The target, sulfurtransferase complex subunit TusD from Thalassotalea: MKTIAVMITSSPLSNLTATSIALVEQLAARYDTEVIGVFFYQEGALNASASTAIPADEYQTIKQWQTLHQAHSIPLHLCITAAEKRGLSDDWQDSTNILPEFTVSGLGEFVSLYSAADQVIQL

The starting antibody Fv: VH: EVQLVESGGGLVQPGGSLRLSCAASGFDIEIYDMNWVRQAPGKGLEWVSYIQLFDIGSYYADSVKGRFTISRDNAKNSLYLQMNSLRAEDTAVYYCARLPSAYFISLSDEVDHYWGQGTLVTVSS VL: DIVMTQSPLSLPVTPGEPASISCRSSQSLLNILGLNALDWYLQKPGQSPQLLIYLASNRASGVPDRFSGSGSGTDFTLKISRVEAEDVGVYYCMQSLDLITFGQGTRLEIK

Computed backbone of the complex, before any changes:
Amino acid sequence: MKTIAVMITSSPLSNLTATSIALVEQLAARYDTEVIGVFFYQEGALNASASTAIPADEYQTIKQWQTLHQAHSIPLHLCITAAEKRGLSDDWQDSTNILPEFTVSGLGEFVSLYSAADQVIQL
Amino acid sequence: EVQLVESGGGLVQPGGSLRLSCAASGFDIEIYDMNWVRQAPGKGLEWVSYIQLFDIGSYYADSVKGRFTISRDNAKNSLYLQMNSLRAEDTAVYYCARLPSAYFISLSDEVDHYWGQGTLVTVSS
Amino acid sequence: DIVMTQSPLSLPVTPGEPASISCRSSQSLLNILGLNALDWYLQKPGQSPQLLIYLASNRASGVPDRFSGSGSGTDFTLKISRVEAEDVGVYYCMQSLDLITFGQGTRLEIK
């Protein structure tokens, strides 16, 4: 079993996003690989926003991350500093604007993923 | 536009020390593996060292291990190479480079292959 | 350590003729994604290395289509379909699977 960690730096609106999600799904479906976590950093933090409205006729990036999490039990880690810089907080006006599938994490969690993975991919 | 600019090269006696700097612009060096590669006069390219994203780890060629230390300052977006106990065989042009790593692959539109112009280090009696 | 061996080390070519450079690694460069961690660089006289081919077969942005890369595992080839005067320089293969190692370089010259 080979373990893979993924770092997402592209926004949910990036043209690369559909290809990136398809790759993560293929790796999670293989019997000889496991995606042990996805870490959202920089513009990738916007994938965790409950406030993003993608037009219905465009690729539904955020729903695809939610589906991957639910179908494969892939942890979705949202970097706390990247989230805060972009207006995302689990204490936003006495609630949260972060989707429930995402876990707020620090760079220490990414280091743990990096150390545990056989391969890291940035998308 | 991505740019890497090296500085700090010069003439030094054997056993001496130098610190090389590389100023990066157009990208955030914190999230990439950053490299030093050298080229002795008339010779081929030799990888020297890299530092992993988020300073997870640092790796060195056997020829420099224990004498050279790679580091970066994310606030200044700059990469460094501290060179101690310099030898004549360390004479080379030193390049700062963003290159792929064994364990970290970027599949973004940006290709991980950027080089600076190099800085000359001469170690001579 | 992965050893990279290039041949030939010197390649004199008549302009307009094809050229071919071989690179062999001491172990397979296929990663767990099925990608070959092998790149080709050209260093023109007095310049920094510039990327030609990445992941064995992909041309970098701005590289003319007369350059092509092929091969997999341990054996790789860079081809230039019609050599031009601007192609003069030293060509390096580079592996990035286990640390980084360069081939010895192939000096391409116009004869």
């Amino acid at each position: 079993m080979k373990t893979i960690a993924v770092m997402i730096t592209s926004s949910p609106l990036s043209n690369l996003t559909a290809t990136s999600i398809a790759l993560v799904e293929q790796l999670a479906a293989r019997y000889d690989t496991e995606v042990i976590g996805v870490f959202f950093y920089q513009e990738g933090a916007l994938n965790a926003s409950a406030s993003t409205a993608i037009p219905a006729d465009e690729y539904q990036t955020i729903k695809q991350w939610q589906t991957l999490h639910q179908a494969h039990s892939i942890p979705l880690h949202l970097c706390i500093t990247a989230a805060e810089k972009r207006g995302l907080s689990d204490d936003w006006q006495d609630s949260t604007n972060i989707l429930p599938e995402f876990t707020v994490s620090g760079l220490g969690e990414f280091v743990s993923l990096y150390s545990a993975a056989d391969q890291v991919i940035q998308l | 536009e991505v740019q890497l600019v090296e500085s700090g090269g010069g003439l030094v006696q054997p056993g001496g020390s130098l610190r090389l700097s590389c100023a990066a612009s157009g990208f955030d060096i914190e999230i990439y593996d950053m490299n030093w590669v050298r080229q002795a006069p008339g010779k081929g390219l030799e990888w020297v060292s890299y530092i992993q994203l988020f300073d997870i780890g640092s790796y060195y060629a056997d020829s420099v291990k224990g004498r050279f230390t790679i580091s970066r300052d994310n606030a200044k977006n700059s990469l460094y190479l501290q060179m101690n106990s310099l030898r004549a065989e360390d004479t080379a042009v030193y390049y700062c480079a963003r290159l792929p790593s064994a364990y970290f692959i970027s599949l973004s539109d940006e290709v991980d292959h950027y080089w600076g112009q190099g800085t000359l280090v001469t170690v001579s009696s | 350590d992965i050893v990279m061996t290039q041949s030939p080390l010197s390649l004199p070519v008549t302009p307009g003729e094809p050229a071919s450079i071989s690179c062999r690694s001491s172990q397979s460069l296929l990663n767990i994604l099925g990608l070959n961690a092998l790149d080709w660089y050209l260093q023109k006289p007095g310049q920094s290395p510039q990327l030609l081919i990445y992941l064995a077969s992909n041309r970098a942005s701005g590289v003319p289509d007369r350059f092509s890369g092929s091969g997999s595992g341990t054996d790789f080839t860079l081809k230039i379909s019609r050599v031009e005067a601007e192609d003069v320089g030293v060509y390096y293969c580079m592996q990035s699977l286990d640390l980084i190692t360069f081939g010895q370089g192939t000096r391409l010259e116009i004869k």

The site includes a target strand, Q119 to L123, a helical face bearing F110 and Y114, and nearby M7 and Y41. The heavy chain's CDR-H3 pairs with the strand, backbone to backbone, while CDR-H2 rests against the helix. Binder residues are marked HC (heavy chain) or LC (light chain), and unmarked residues are the target's. Numbering is sequential along each chain. All structures and outcomes here come from computation, not from experiment.

Q: The first trial is HC I56→V/S106→A. The isoleucine lies against Y114, and the serine hydrogen-bonds to Q122. How does predicted binding compare with the start, our running best?

A: Far behind it, with no reliable pose. Trimming these side chains may cost both packing and a hydrogen bond, though their effects cannot be separated.

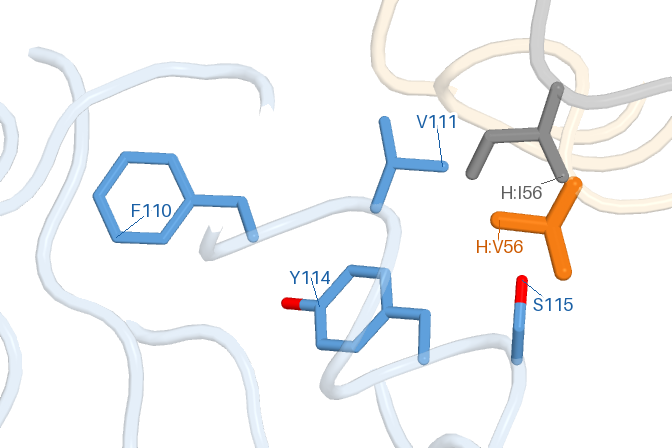
HC I56→V near F110, V111, Y114 and S115, with the old side chain gray, the new orange and target residues blue. Each close-up shows one of several predicted models, with close polar atoms joined by dashes; the discussion ignores those that don't recur across predictions.

Q: In HC L53→Y/Y103→E, the leucine touches M7, F110 and Y114, while the old tyrosine touches Y114 and bonds through its backbone to Q119 and V120. Is this variant predicted to be a poorer binder?

A: Yes, poorer. HC Y53 keeps only Y114, and HC E103 only the V120 bond. Lost hydrophobic packing is a likely cause.

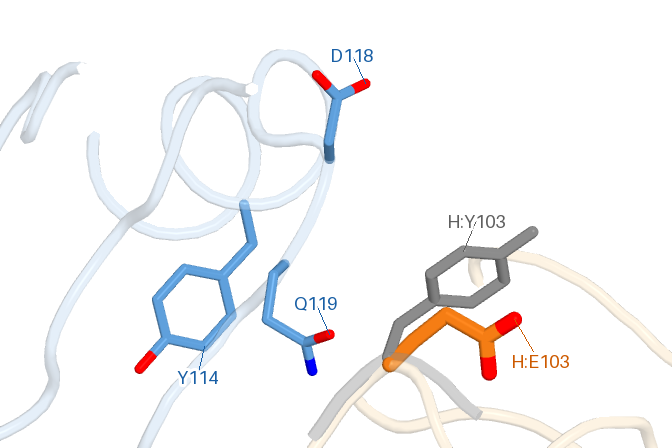
HC Y103→E beside Y114, D118 and Q119.

Q: HC A102→D/L107→E replaces an alanine grazing Q119 and a leucine that touches I121 and L123 and pairs with the Q122 backbone. Is stronger binding expected?

A: No, much weaker binding is expected, and no dependable pose emerges. A carboxylate probably sits badly against the nonpolar I121 and L123.

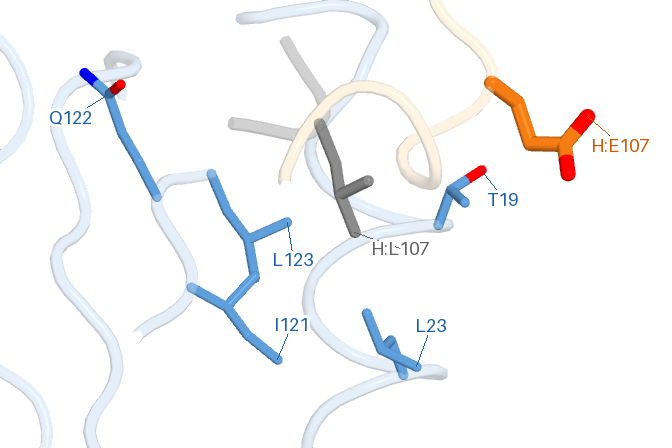
HC L107→E, overlaid on the earlier pose, with T19, L23, I121 and L123.

Q: HC L107→K/LC L33→V changes that same leucine and another that contacts L27 and I121. Could you check whether this version binds better than the running best?

A: It is predicted to bind worse, in a different pose. HC K107 hydrogen-bonds to the S115 backbone, and LC V33 meets F110. The nonpolar patch seems unsuited to either charge.

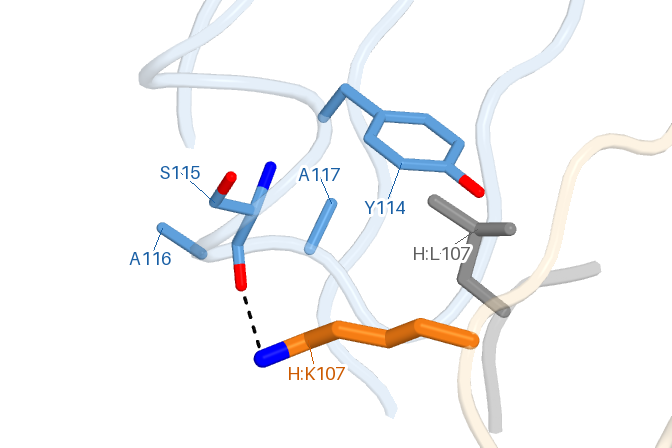
HC L107→K near Y114, S115 and A117, with the old binder overlaid on the new pose.

Q: HC I105 touches Q119 and pairs with the V120 and Q122 backbones, while HC S106 bonds to Q122. Which way does computed binding move with HC I105→T/S106→M?

A: Sharply downward, leaving the pose uncertain. Both swaps tried at HC S106 remove its hydroxyl, which may matter in this design, but neither is tested alone.

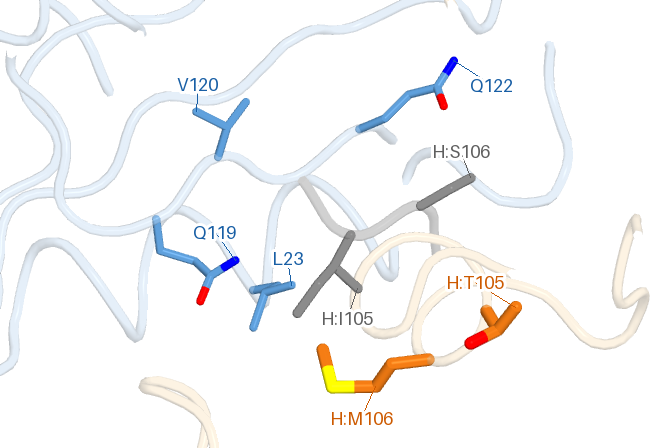
HC I105→T/S106→M, overlaid on the earlier pose, with L23, Q119, V120 and Q122.

Q: HC I31→Q/L107→P alters an isoleucine resting on Y41 and Q42, and the leucine paired with Q122. Does the modelled variant bind less or more avidly?

A: Much less avidly, with no trustworthy pose. Proline lacks an amide hydrogen and could disrupt strand pairing, while glutamine may pack less well than isoleucine.

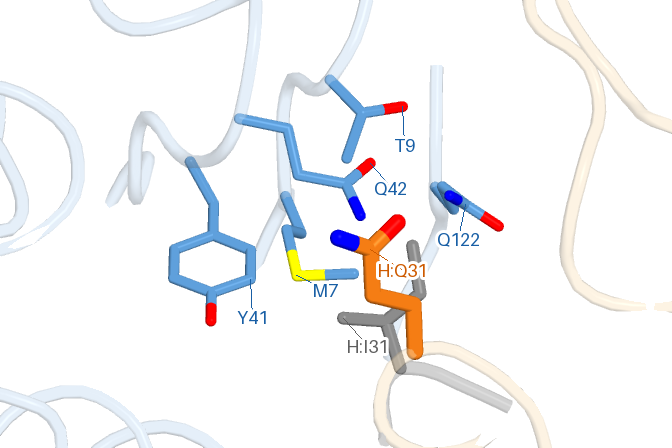
HC I31→Q, overlaid on the earlier pose, with M7, Y41 and Q42.

Q: In HC A102→G/S108→L, the alanine only brushes Q119, and the serine L16 and Q122. How does the variant stack up against the running best?

A: Ahead in predicted binding, so both swaps carry forward. The HC G102 backbone hydrogen-bonds to Q119, and HC L108 settles against Q122 and L123. Glycine may let the loop adjust while leucine buries more surface.

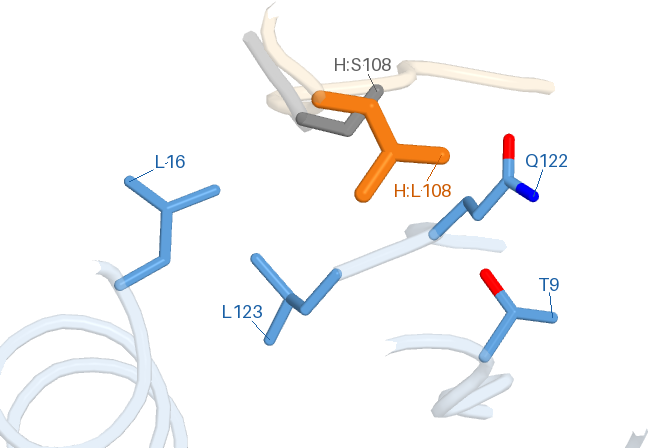
HC S108→L among T9, L16, Q122 and L123.

Q: HC Y103 now touches D118 and HC L107 touches L123, and both pair with the strand. Is HC Y103→K/L107→I a poorer binder than the running best?

A: No, it is predicted to be far better and becomes the running best. HC K103 keeps its pairing, lies along Y114 and V120, and hydrogen-bonds to the Y114 and A117 backbones. Its amine plausibly suits carbonyls exposed at the helix end. HC I107 meets L23 and I121, and HC L108 reaches T19 and S20, although HC S106 lets go of Q122.

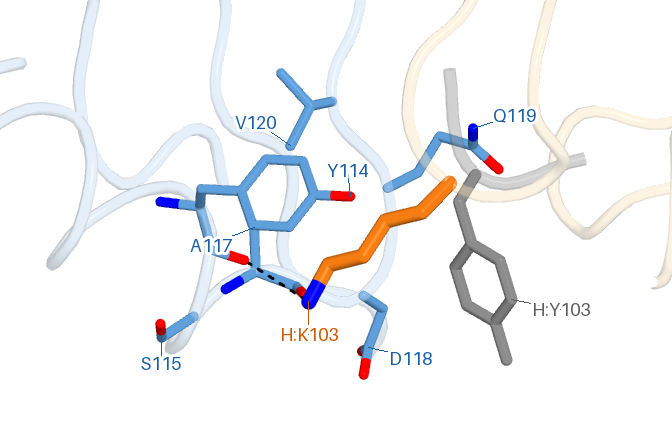
HC Y103→K with Y114, A117, D118, Q119 and V120.

Q: HC I31→P/L53→A replaces the isoleucine on Y41 and Q42 and the leucine on F110 and Y114. Is this a stronger binder?

A: Yes, it is computed to be stronger, and both swaps stay. HC P31 contacts M7 and Y41, and HC A53 retains Y114. Nearby, HC Y32 meets M7, HC D33 hydrogen-bonds to Y114, and HC Q52 leans on that ring. Smaller residues may let their neighbours approach.

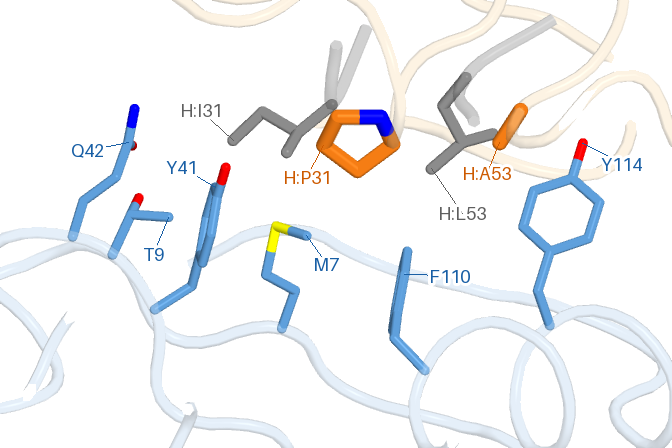
HC I31→P/L53→A with M7, Y41, Q42, F110 and Y114.

Q: HC K103→R/L108→Y exchanges the lysine at the helix end and the leucine on T19, S20 and L123. Would you judge this version better than the running best?

A: No, it is predicted to be far poorer. Yet HC R103 keeps the hydrogen bonds, and HC Y108 adds L16. Packing is lost between HC R103 and V120, HC F104 and F110, and HC P31 and Y41, but the contacts hardly explain so large a drop.

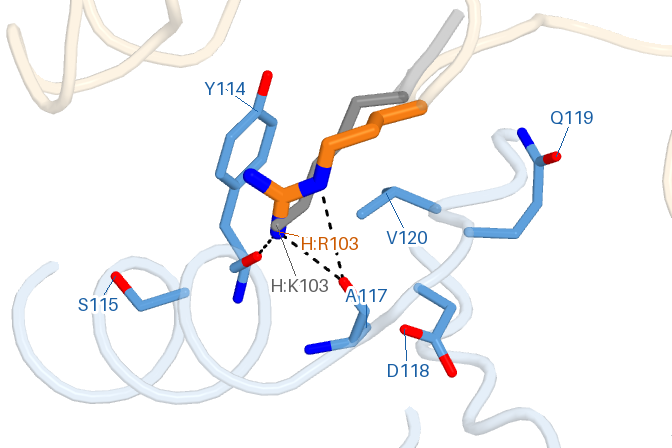
HC K103→R beside Y114, A117, Q119 and V120.

Q: HC D33→V/L108→S removes the aspartate bonded to Y114 and that same leucine. In which direction does modelled binding move?

A: Steeply downward. Both new side chains scarcely reach the target. Losing a hydrogen bond and a hydrophobic anchor probably outweighs the contacts gained elsewhere.

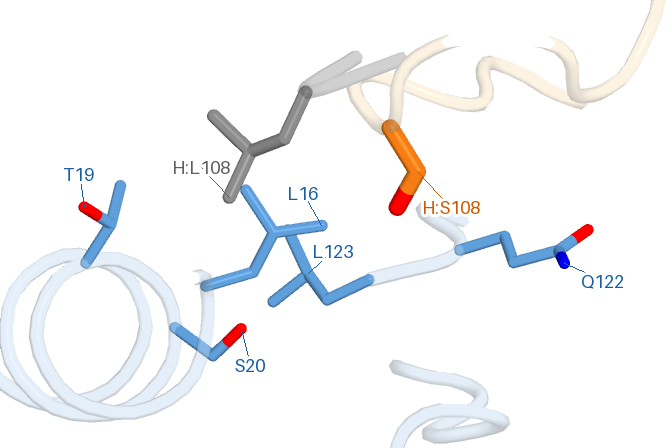
HC L108→S with L16, T19, S20, Q122 and L123.

Q: HC F54→Y/K103→I changes the phenylalanine nestled against the target's L107, F110 and V111, and the lysine bonded to Y114 and A117. Should we expect less or more avid binding?

A: Far less avid, with no convincing pose. Isoleucine cannot make lysine's side-chain hydrogen bonds, and tyrosine's hydroxyl may fit poorly on the nonpolar helix face.

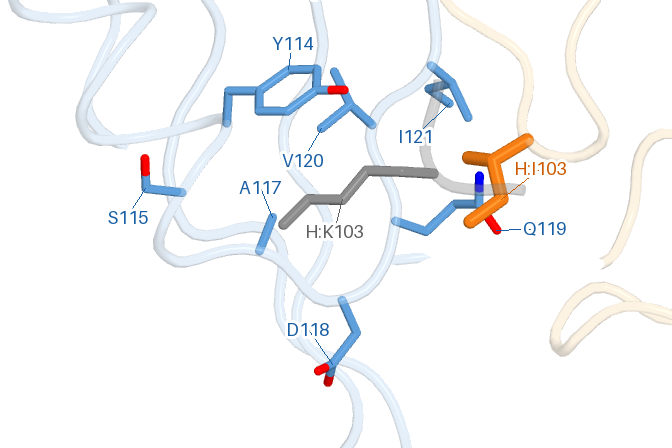
HC K103→I, overlaid on the earlier pose, with Y114, A117 and V120.

Q: HC P31→N/L108→R replaces the proline on M7 and Y41 and the leucine on T19, S20 and L123. Where does predicted binding stand against the running best?

A: Far behind. HC N31 makes only glancing contact, while HC R108 shifts to L16 and hydrogen-bonds to T9 and S10. These bonds apparently cannot repay the lost packing and the broken bond from HC D33 to Y114.

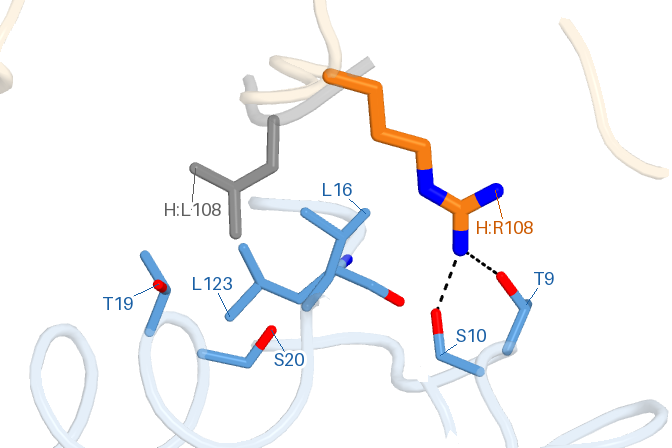
HC L108→R among T9, S10, L16, T19, S20 and L123.

Q: HC Y32→R/F54→L removes one ring from M7 and another from the target's L107, F110 and V111. Is the modelled variant a poorer binder?

A: Yes, much poorer. HC R32 merely grazes Q122, HC L54 misses V111, and hydrogen bonds from HC D33 to Y114 and HC R98 to Q122 disappear. The rings may both cover nonpolar surface and position their neighbours.

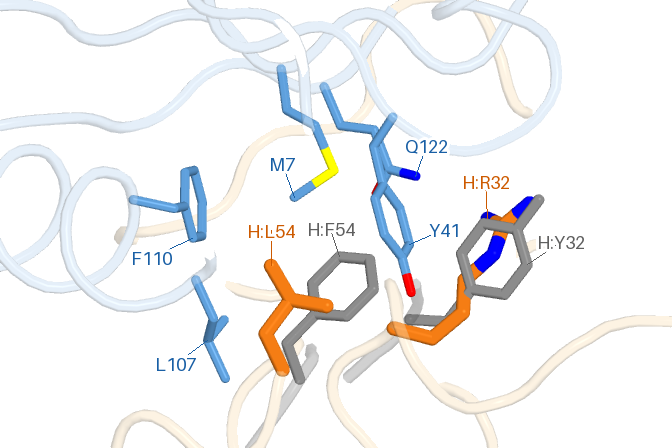
HC Y32→R/F54→L near the target's M7, L107, F110 and Q122, with the old binder overlaid on the new pose.

Q: HC P31→K/LC I32→Y replaces the proline on M7 and Y41 and an isoleucine touching K2, D118 and Q119. Is predicted binding stronger?

A: No, it is far weaker, and the pose is unresolved. The larger side chains may crowd the interface, but there are no reliable contacts to show it.

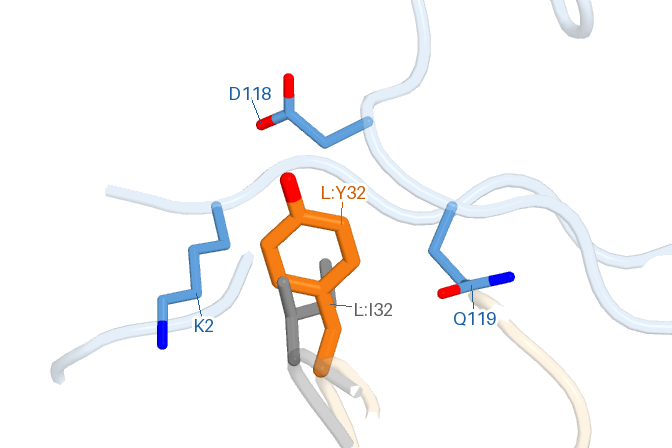
LC I32→Y, overlaid on the earlier pose, with K2, D118 and Q119.

The overall best design carries HC I31→P/L53→A/A102→G/Y103→K/L107→I/S108→L. Its interface is modelled with confidence, and it is predicted to bind far better than the start.

Its sequence: VH: EVQLVESGGGLVQPGGSLRLSCAASGFDIEPYDMNWVRQAPGKGLEWVSYIQAFDIGSYYADSVKGRFTISRDNAKNSLYLQMNSLRAEDTAVYYCARLPSGKFISILDEVDHYWGQGTLVTVSS VL: DIVMTQSPLSLPVTPGEPASISCRSSQSLLNILGLNALDWYLQKPGQSPQLLIYLASNRASGVPDRFSGSGSGTDFTLKISRVEAEDVGVYYCMQSLDLITFGQGTRLEIK

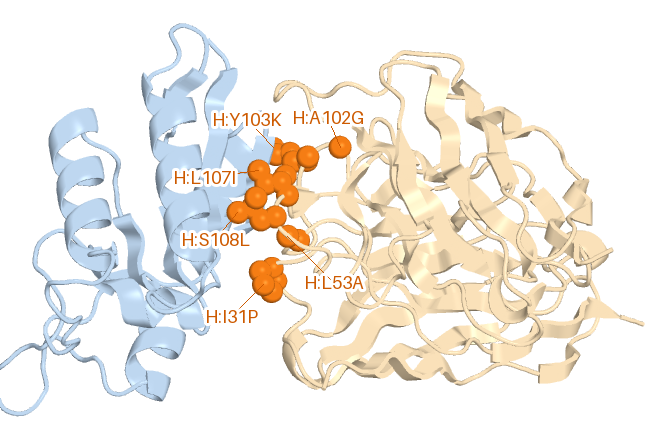
The final complex, with the target pale blue, the binder pale orange and the changed side chains as orange spheres.

For this target, the predictions favor a CDR-H3 that follows the Q119 to L123 strand, held by backbone hydrogen bonds from HC G102, HC K103 and HC I105. They favor lysine at HC 103 to reach the helix-end carbonyls, the HC F104 ring between helix and strand, and aliphatic side chains at HC 107 and HC 108 to cover L23, I121 and L123.

Around that core, they favor compact residues at HC 31 and HC 53, the rings of HC Y32 on M7 and HC F54 on the helix, and hydrogen-bond partners for Y114 at HC 33 and HC 52. They disfavor variants with charge or proline at HC 107, polar residues at HC 31 or HC 108, or even arginine in place of HC K103. Because the swaps come in pairs, each single-position preference remains an inference.